User: The binder covers a surface of an acyl-CoA thioesterase from Spirochaetales, made up of exposed strands, a neighbouring helix and nearby loops.

The target sequence is: MDNYNLVRPEHLNHHGTLFGGQLLSWVDECAWMAATRDFPKYSFVTRAMDKIEFKHAVQNGSILKFHSKKFRVGSSSVTYLVEVYEDNRSLNKEILAFSTTVTFVSVDVDGSKIAIEF

The starting minibinder is: GRTIRFYVYDDYGRRYTAYLIYEIDPRGRRYVTILVIDPNGRPVRVEINLSNEPMSEEELRRIARMVVFHMFR

In silico complex, binder last:
Amino acid sequence: MDNYNLVRPEHLNHHGTLFGGQLLSWVDECAWMAATRDFPKYSFVTRAMDKIEFKHAVQNGSILKFHSKKFRVGSSSVTYLVEVYEDNRSLNKEILAFSTTVTFVSVDVDGSKIAIEF
Amino acid sequence: GRTIRFYVYDDYGRRYTAYLIYEIDPRGRRYVTILVIDPNGRPVRVEINLSNEPMSEEELRRIARMVVFHMFR
């Protein structure tokens, strides 16, 4: 599943590059949408982001492509690999800028874990 | 490894406990884990490889605040 975001001035840190926290927020949202579409009967909450790799700084005005794919399915959890590509027109390239895995837990209305049936 | 504990408050005044846990693996690669725990004990863990792109403690604390505001939805 692919999603896109535009880096704007309000997303920058004091060094003038994309703030890591903003990027993680977008990654969580993109992975959550992929999980919800793949498992529409379940409600998911975020548990972890592991193996985060900030490969290079992202500039103002960059178009980011978020590529999310199912990586692992556990008994009450799902893990997505998210790769973020910078499609900066000035560079005429799509460059991998960030990668992580995002793990969600399936929960009922009370917040208790619920098994994922397939 | 070094551990820093601090609190983050959301817009409703709820207190989250946050940790920055610095580690070095056997190959010398530097990592930090941002662990955030809500008032009910629900955790979110964010593990960052610092070896390629170092980050300041101030920047990591700002990320912990973003975790509170965006991942405990």

How does it sit there?

Advisor: The binder's fourth strand pairs with the target's strand around R47 to I52, while its helix lies against the target's F19 to D28. The structures and outcomes here are computed by a prediction model, and no binding is measured.

User: What happens with E47R and E53L in the binder?

Advisor: This mutant is predicted to bind better and becomes the current lead. On the pairing strand, arginine keeps the backbone hydrogen bonds to the target's M49 and I52 and removes a negative charge beside its D50. In the following loop, leucine offers a greasier partner for the target's F54. Either may help, although binder R45 loses its salt bridge to D50.

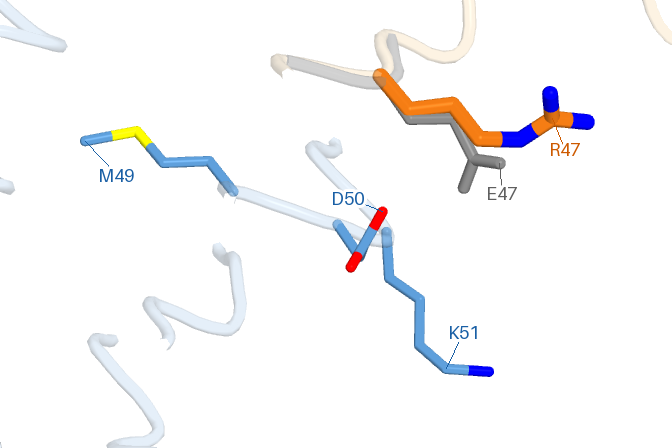
E47R near the target's M49, D50 and K51, with the old side chain gray, the new one orange and target residues blue. Dashes in these pictures mark polar contacts in a single prediction; some don't hold up in repeat predictions, and the text doesn't count them.

User: And adding P43D, V44I and R62G?

Advisor: The predicted effect is positive, so all three join the current lead. On the strand, aspartate gains a salt bridge and a backbone hydrogen bond with the target's R47, plausibly the main benefit, and isoleucine still rests on the target's T46. In the helix, glycine gives up most contact with the target's F19. Binder R47 also now forms a salt bridge with the target's D50.

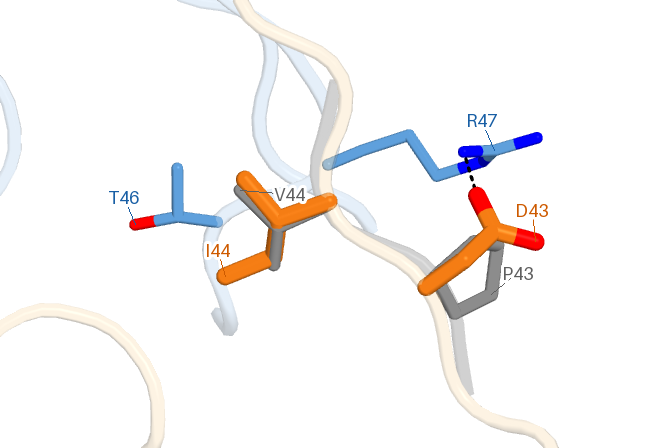
V44I and P43D beside the target's T46 and R47.

User: What about M55Q, M71E and R73Y?

Advisor: The mutant is far less likely to bind, by the model, which finds no reliable placement for it. In the current lead, loop residue M55 touches the target's F54, helix residue M71 meets its L24, D28 and M49, and terminal R73 pairs with D28. Swapping a positive charge for a nearby negative one probably suits that aspartate poorly.

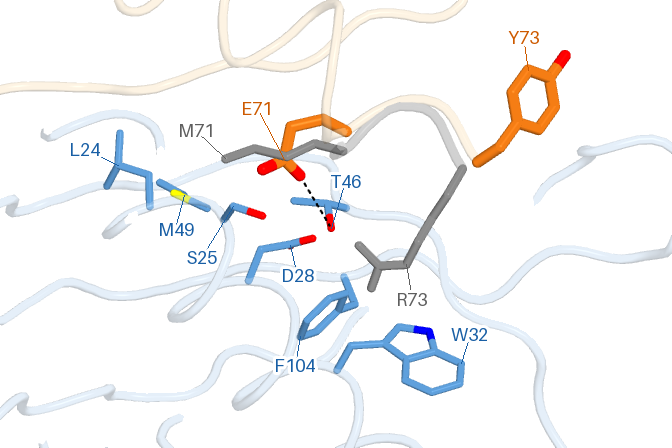
M71E and R73Y with the target's L24, D28, W32 and M49.

User: How do R45P and I48V fare?

Advisor: They are predicted to bind far worse, with no dependable pose. Binder R45 makes backbone hydrogen bonds to the target's R47 and M49, and proline, lacking an amide hydrogen, likely disrupts that pairing. Valine also offers less bulk where I48 meets the target's I52 and F54.

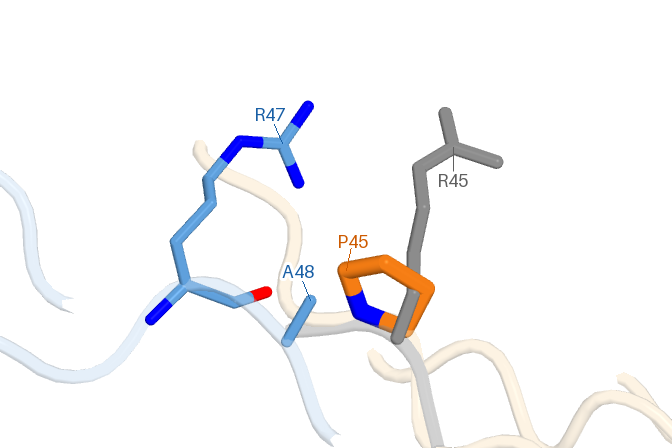
R45P near the target's R47 and A48, with the mutant overlaid on the earlier design's pose.

User: What do Y31F and N49F do?

Advisor: Their predicted effect is negative. Position 31, on the binder's third strand, loses its hold on the target's K51. F49 keeps the backbone pairing and lies against the target's K51 and E53, but cannot make asparagine's hydrogen bond to E53. These charged neighbours may prefer polar partners.

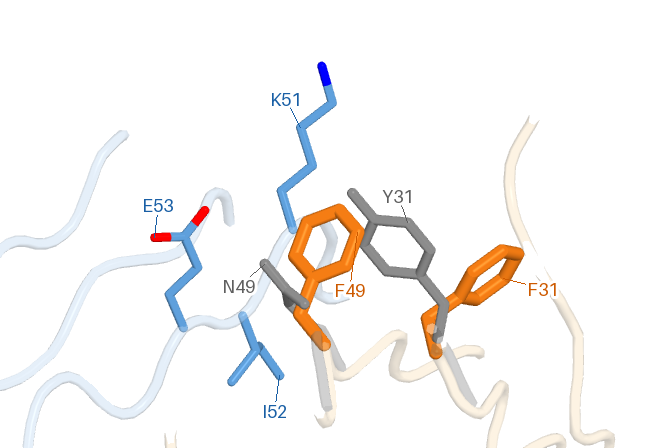
N49F and Y31F beside the target's K51, I52 and E53.

User: And I44K with R73Y?

Advisor: This pair is far less likely to bind, by the model, and its placement is uncertain. Lysine puts a charge where isoleucine covers the target's T46, and tyrosine cannot form the salt bridge to its D28. Either could be responsible.

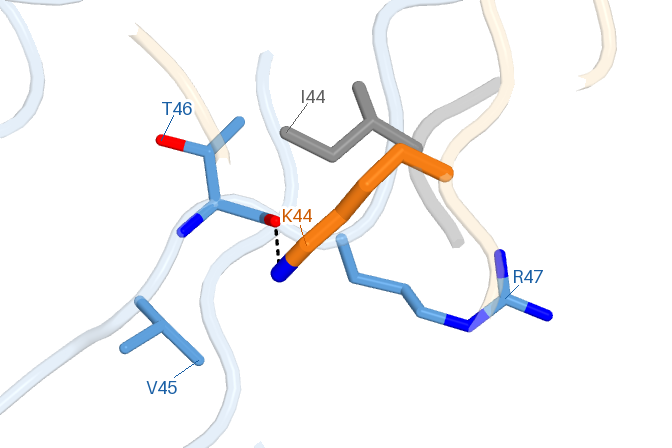
I44K near the target's V45, T46 and R47.

User: What about Y31F, I44G and R47H?

Advisor: The mutant is predicted to bind far worse. F31 again lets go of the target's K51, and glycine has no side chain to cover its T46. Histidine keeps the strand pairing but loses the salt bridge to the target's D50. Binder R45 picks up that bridge, apparently without making up the losses.

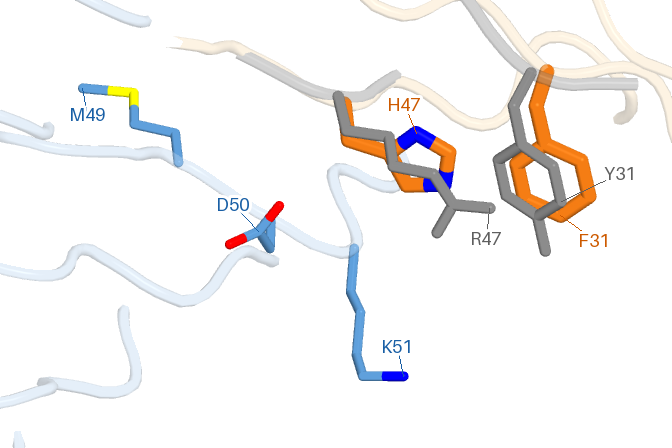
R47H and Y31F with the target's M49, D50 and K51.

User: How about E59D and H70F, in the binder's helix?

Advisor: The predicted effect is strongly negative. Position 59 only grazes the target's F19 before and after, and phenylalanine rests on the target's S25 as histidine does. The contacts do not explain the drop.

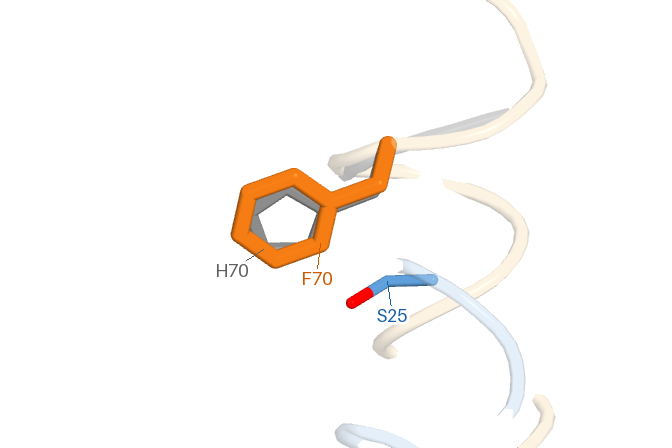
H70F beside the target's S25.

User: And Y31L, I44V and R73Y?

Advisor: Together they are predicted to bind far worse. Leucine slips off the target's K51, the shorter valine only brushes its T46, and tyrosine finds no stable contact in place of the D28 salt bridge. The damage may be cumulative.

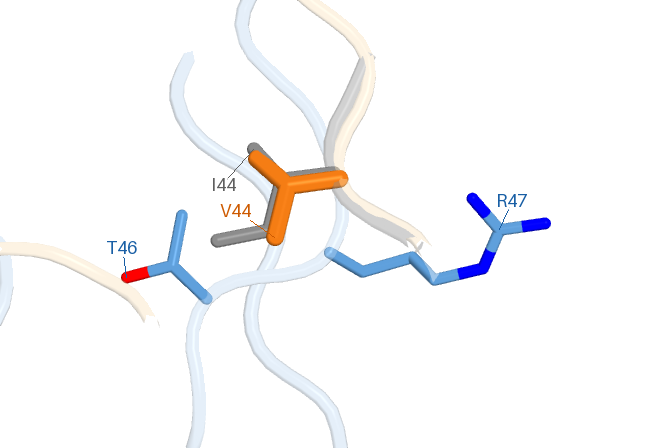
I44V near the target's T46 and R47.

User: What happens with R45W and H70N?

Advisor: The predicted effect is about neutral, and the current lead stays. Tryptophan preserves the backbone bonds and lies over the target's A48 and D50, while asparagine hydrogen-bonds to its S25. Position 45 seems to tolerate a different side chain if the pairing survives, though the two effects could be cancelling.

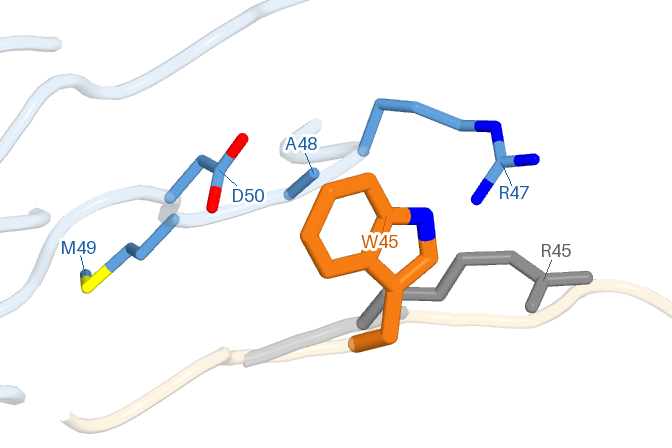
R45W with the target's R47, A48, M49 and D50.

User: What about R42Q, L53I and R73D?

Advisor: This mutant is much less likely to bind, by the model. Early in the pairing strand, glutamine loses arginine's contact with the target's V45 and its hydrogen bond to the T46 backbone. Aspartate cannot pair with the target's D28, and binder R47 loses its bridge to D50. Isoleucine keeps the target's F54 and adds H56, so it seems the least likely culprit.

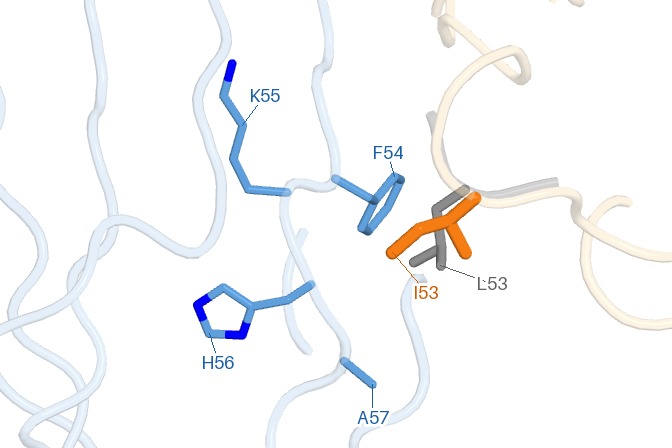
L53I beside the target's F54, K55, H56 and A57.

User: And M66N, M71F and R73Q?

Advisor: Their predicted effect is sharply negative. In the helix, asparagine keeps the target's G21 but loses F19, while phenylalanine retains methionine's partners and adds the target's S25. Glutamine forfeits the D28 salt bridge, and the bridge to the target's D50 also goes. The losses presumably outweigh the extra packing.

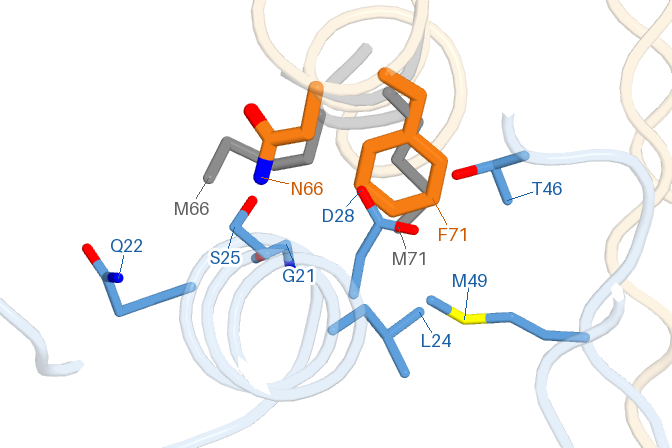
M71F and M66N with the target's G21, L24, S25, D28 and M49.

User: How do R42V, N49K and M71Q fare?

Advisor: They are predicted to bind far worse. Valine packs against the target's V45, R47 and V105 but loses the hydrogen bond to T46. Lysine drops the bond to the target's E53, and polar glutamine leaves the largely greasy patch at its L24 and M49. Salt bridges to the target's R47 and D50 vanish too, so blame is hard to assign.

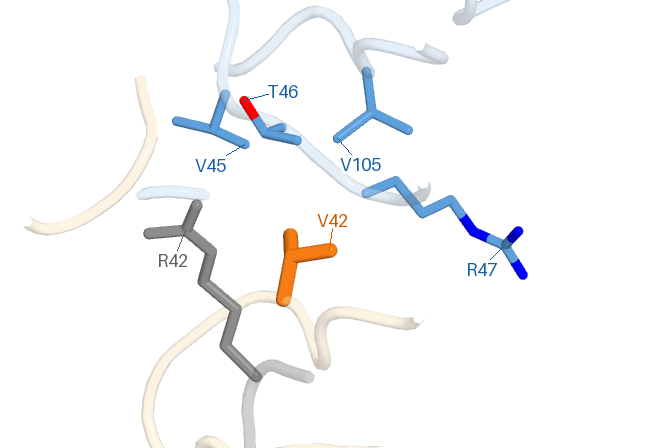
R42V near the target's V45, T46, R47 and V105.

User: What do Y31D, R47E and M71H do?

Advisor: The mutant is far less likely to bind, by the model. Glutamate puts a like charge back beside the target's D50, which probably repels it. Aspartate makes no lasting contact with the target's K51 despite their opposite charges, and histidine gives up methionine's packing, merely skimming the target's T46.

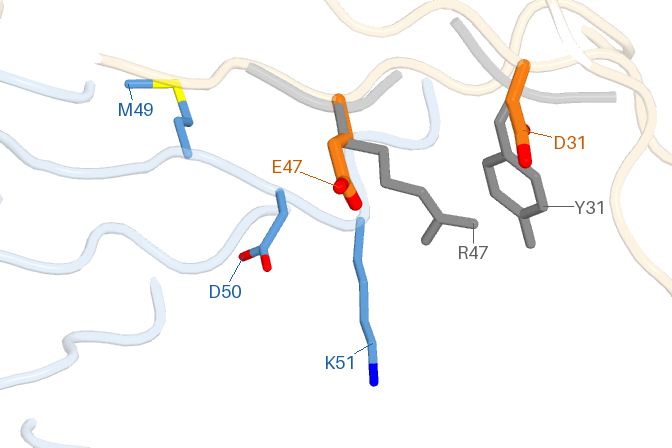
R47E and Y31D with the target's M49, D50 and K51.

User: What about V46L, S51N and M71L?

Advisor: This mutant is predicted to bind better and becomes the current lead. On the strand, L46 meets the target's M49 and I52, as valine does, and may fill that space more fully. Loop position 51 has no stable target contact either way. L71 touches only the target's D28, but binder I63 and M66 now reach its L24, suggesting that the helix settles differently. The gain comes despite losing the salt bridge to the target's D50 and some packing on its F19.

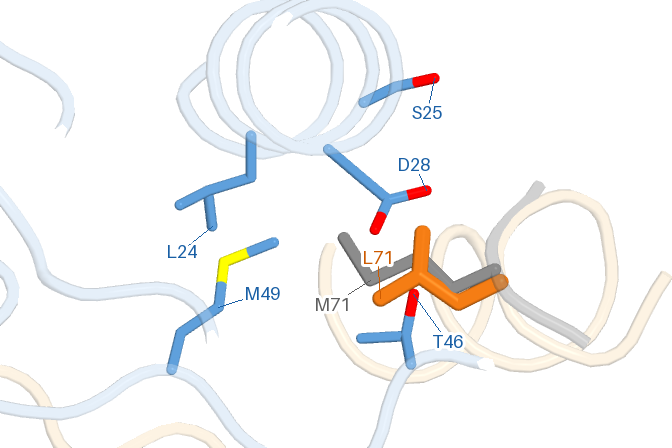
M71L beside the target's L24, S25, D28, T46 and M49.

User: And R45H with L71F?

Advisor: The predicted effect is negative. Histidine keeps the pairing and adds a hydrogen bond to the target's R47. Phenylalanine touches more of the target, including T46 and M49, but binder M66 loses the target's L24 and S25. The ring may be nudging the helix aside.

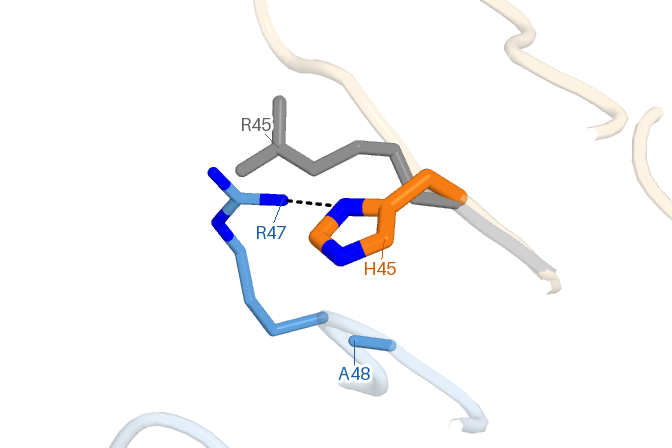
R45H near the target's R47 and A48.

User: How about M55W and M66Y?

Advisor: They are predicted to bind worse. Tryptophan keeps the target's F54 and adds G20, while tyrosine trades the target's L24 and S25 for F19 and Q22. Flexible methionines may fit here better than rigid rings.

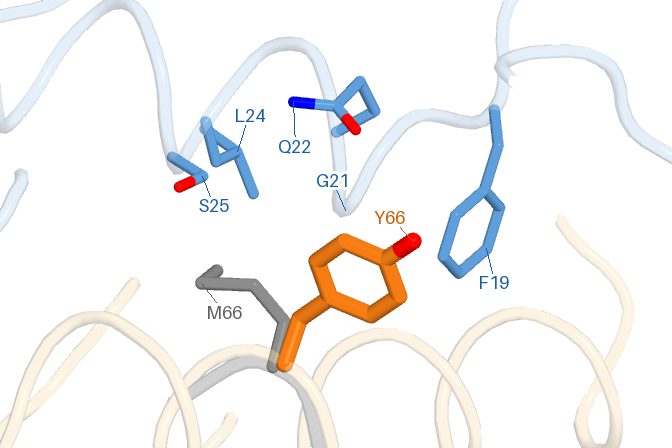
M66Y with the target's F19, G21, Q22, L24 and S25.

User: What happens with I44L, I48N and E59V?

Advisor: The predicted effect is strongly negative, and no convincing pose emerges. Asparagine puts a polar group where I48 meets the target's hydrophobic I52 and F54, a plausible cause. Leucine also reshapes the side chain facing the target's T46, and valine cannot make E59's hydrogen bond to its N13.

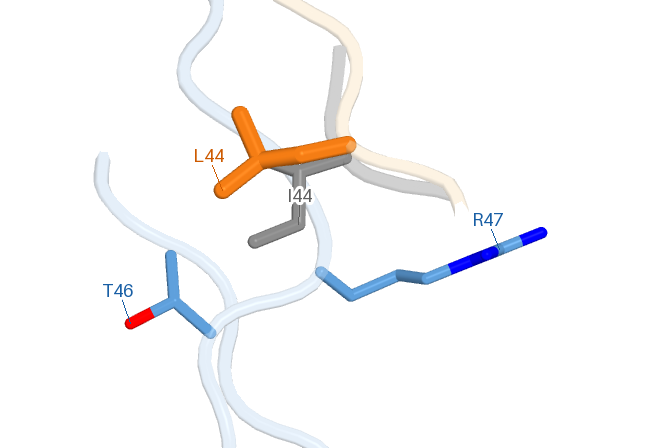
I44L beside the target's T46 and R47.

User: Which design comes out best, and what does this target want?

Advisor: The best carries P43D, V44I, V46L, E47R, S51N, E53L, R62G and M71L. It is predicted to bind far better than the start, with a confidently modelled interface.

Its sequence is: GRTIRFYVYDDYGRRYTAYLIYEIDPRGRRYVTILVIDPNGRDIRLRINLNNLPMSEEELRGIARMVVFHLFR

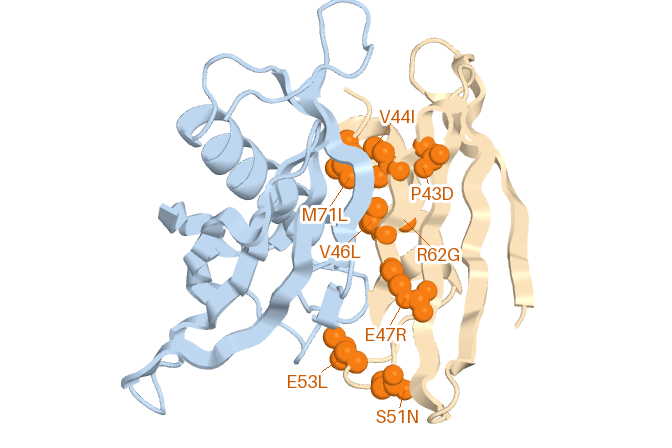
The whole final complex, with the target pale blue, the binder pale orange and side chains that differ from the start as orange spheres.

Every mutant combines replacements, so individual preferences are inferred. The predictions favor intact backbone pairing through binder positions 45, 47 and 49, with aliphatic side chains at 44, 46 and 48 against the target's T46, M49, I52 and F54. Leucine at binder position 53 and methionine at 55 also cover that phenylalanine. In the binder's helix, they favor I63 and M66 over the target's F19 to S25, and leucine at 71.

Among charged and polar groups, they favor binder R42 by the target's T46 backbone, D43 opposite its R47, R47 beside its D50, N49 by its E53 and R73 opposite its D28. They disfavor proline in the pairing strand, acids near the target's D28 or D50, polar residues at binder positions 44, 48 and 71, and aromatic rings at 66 and 71, even when these add contacts.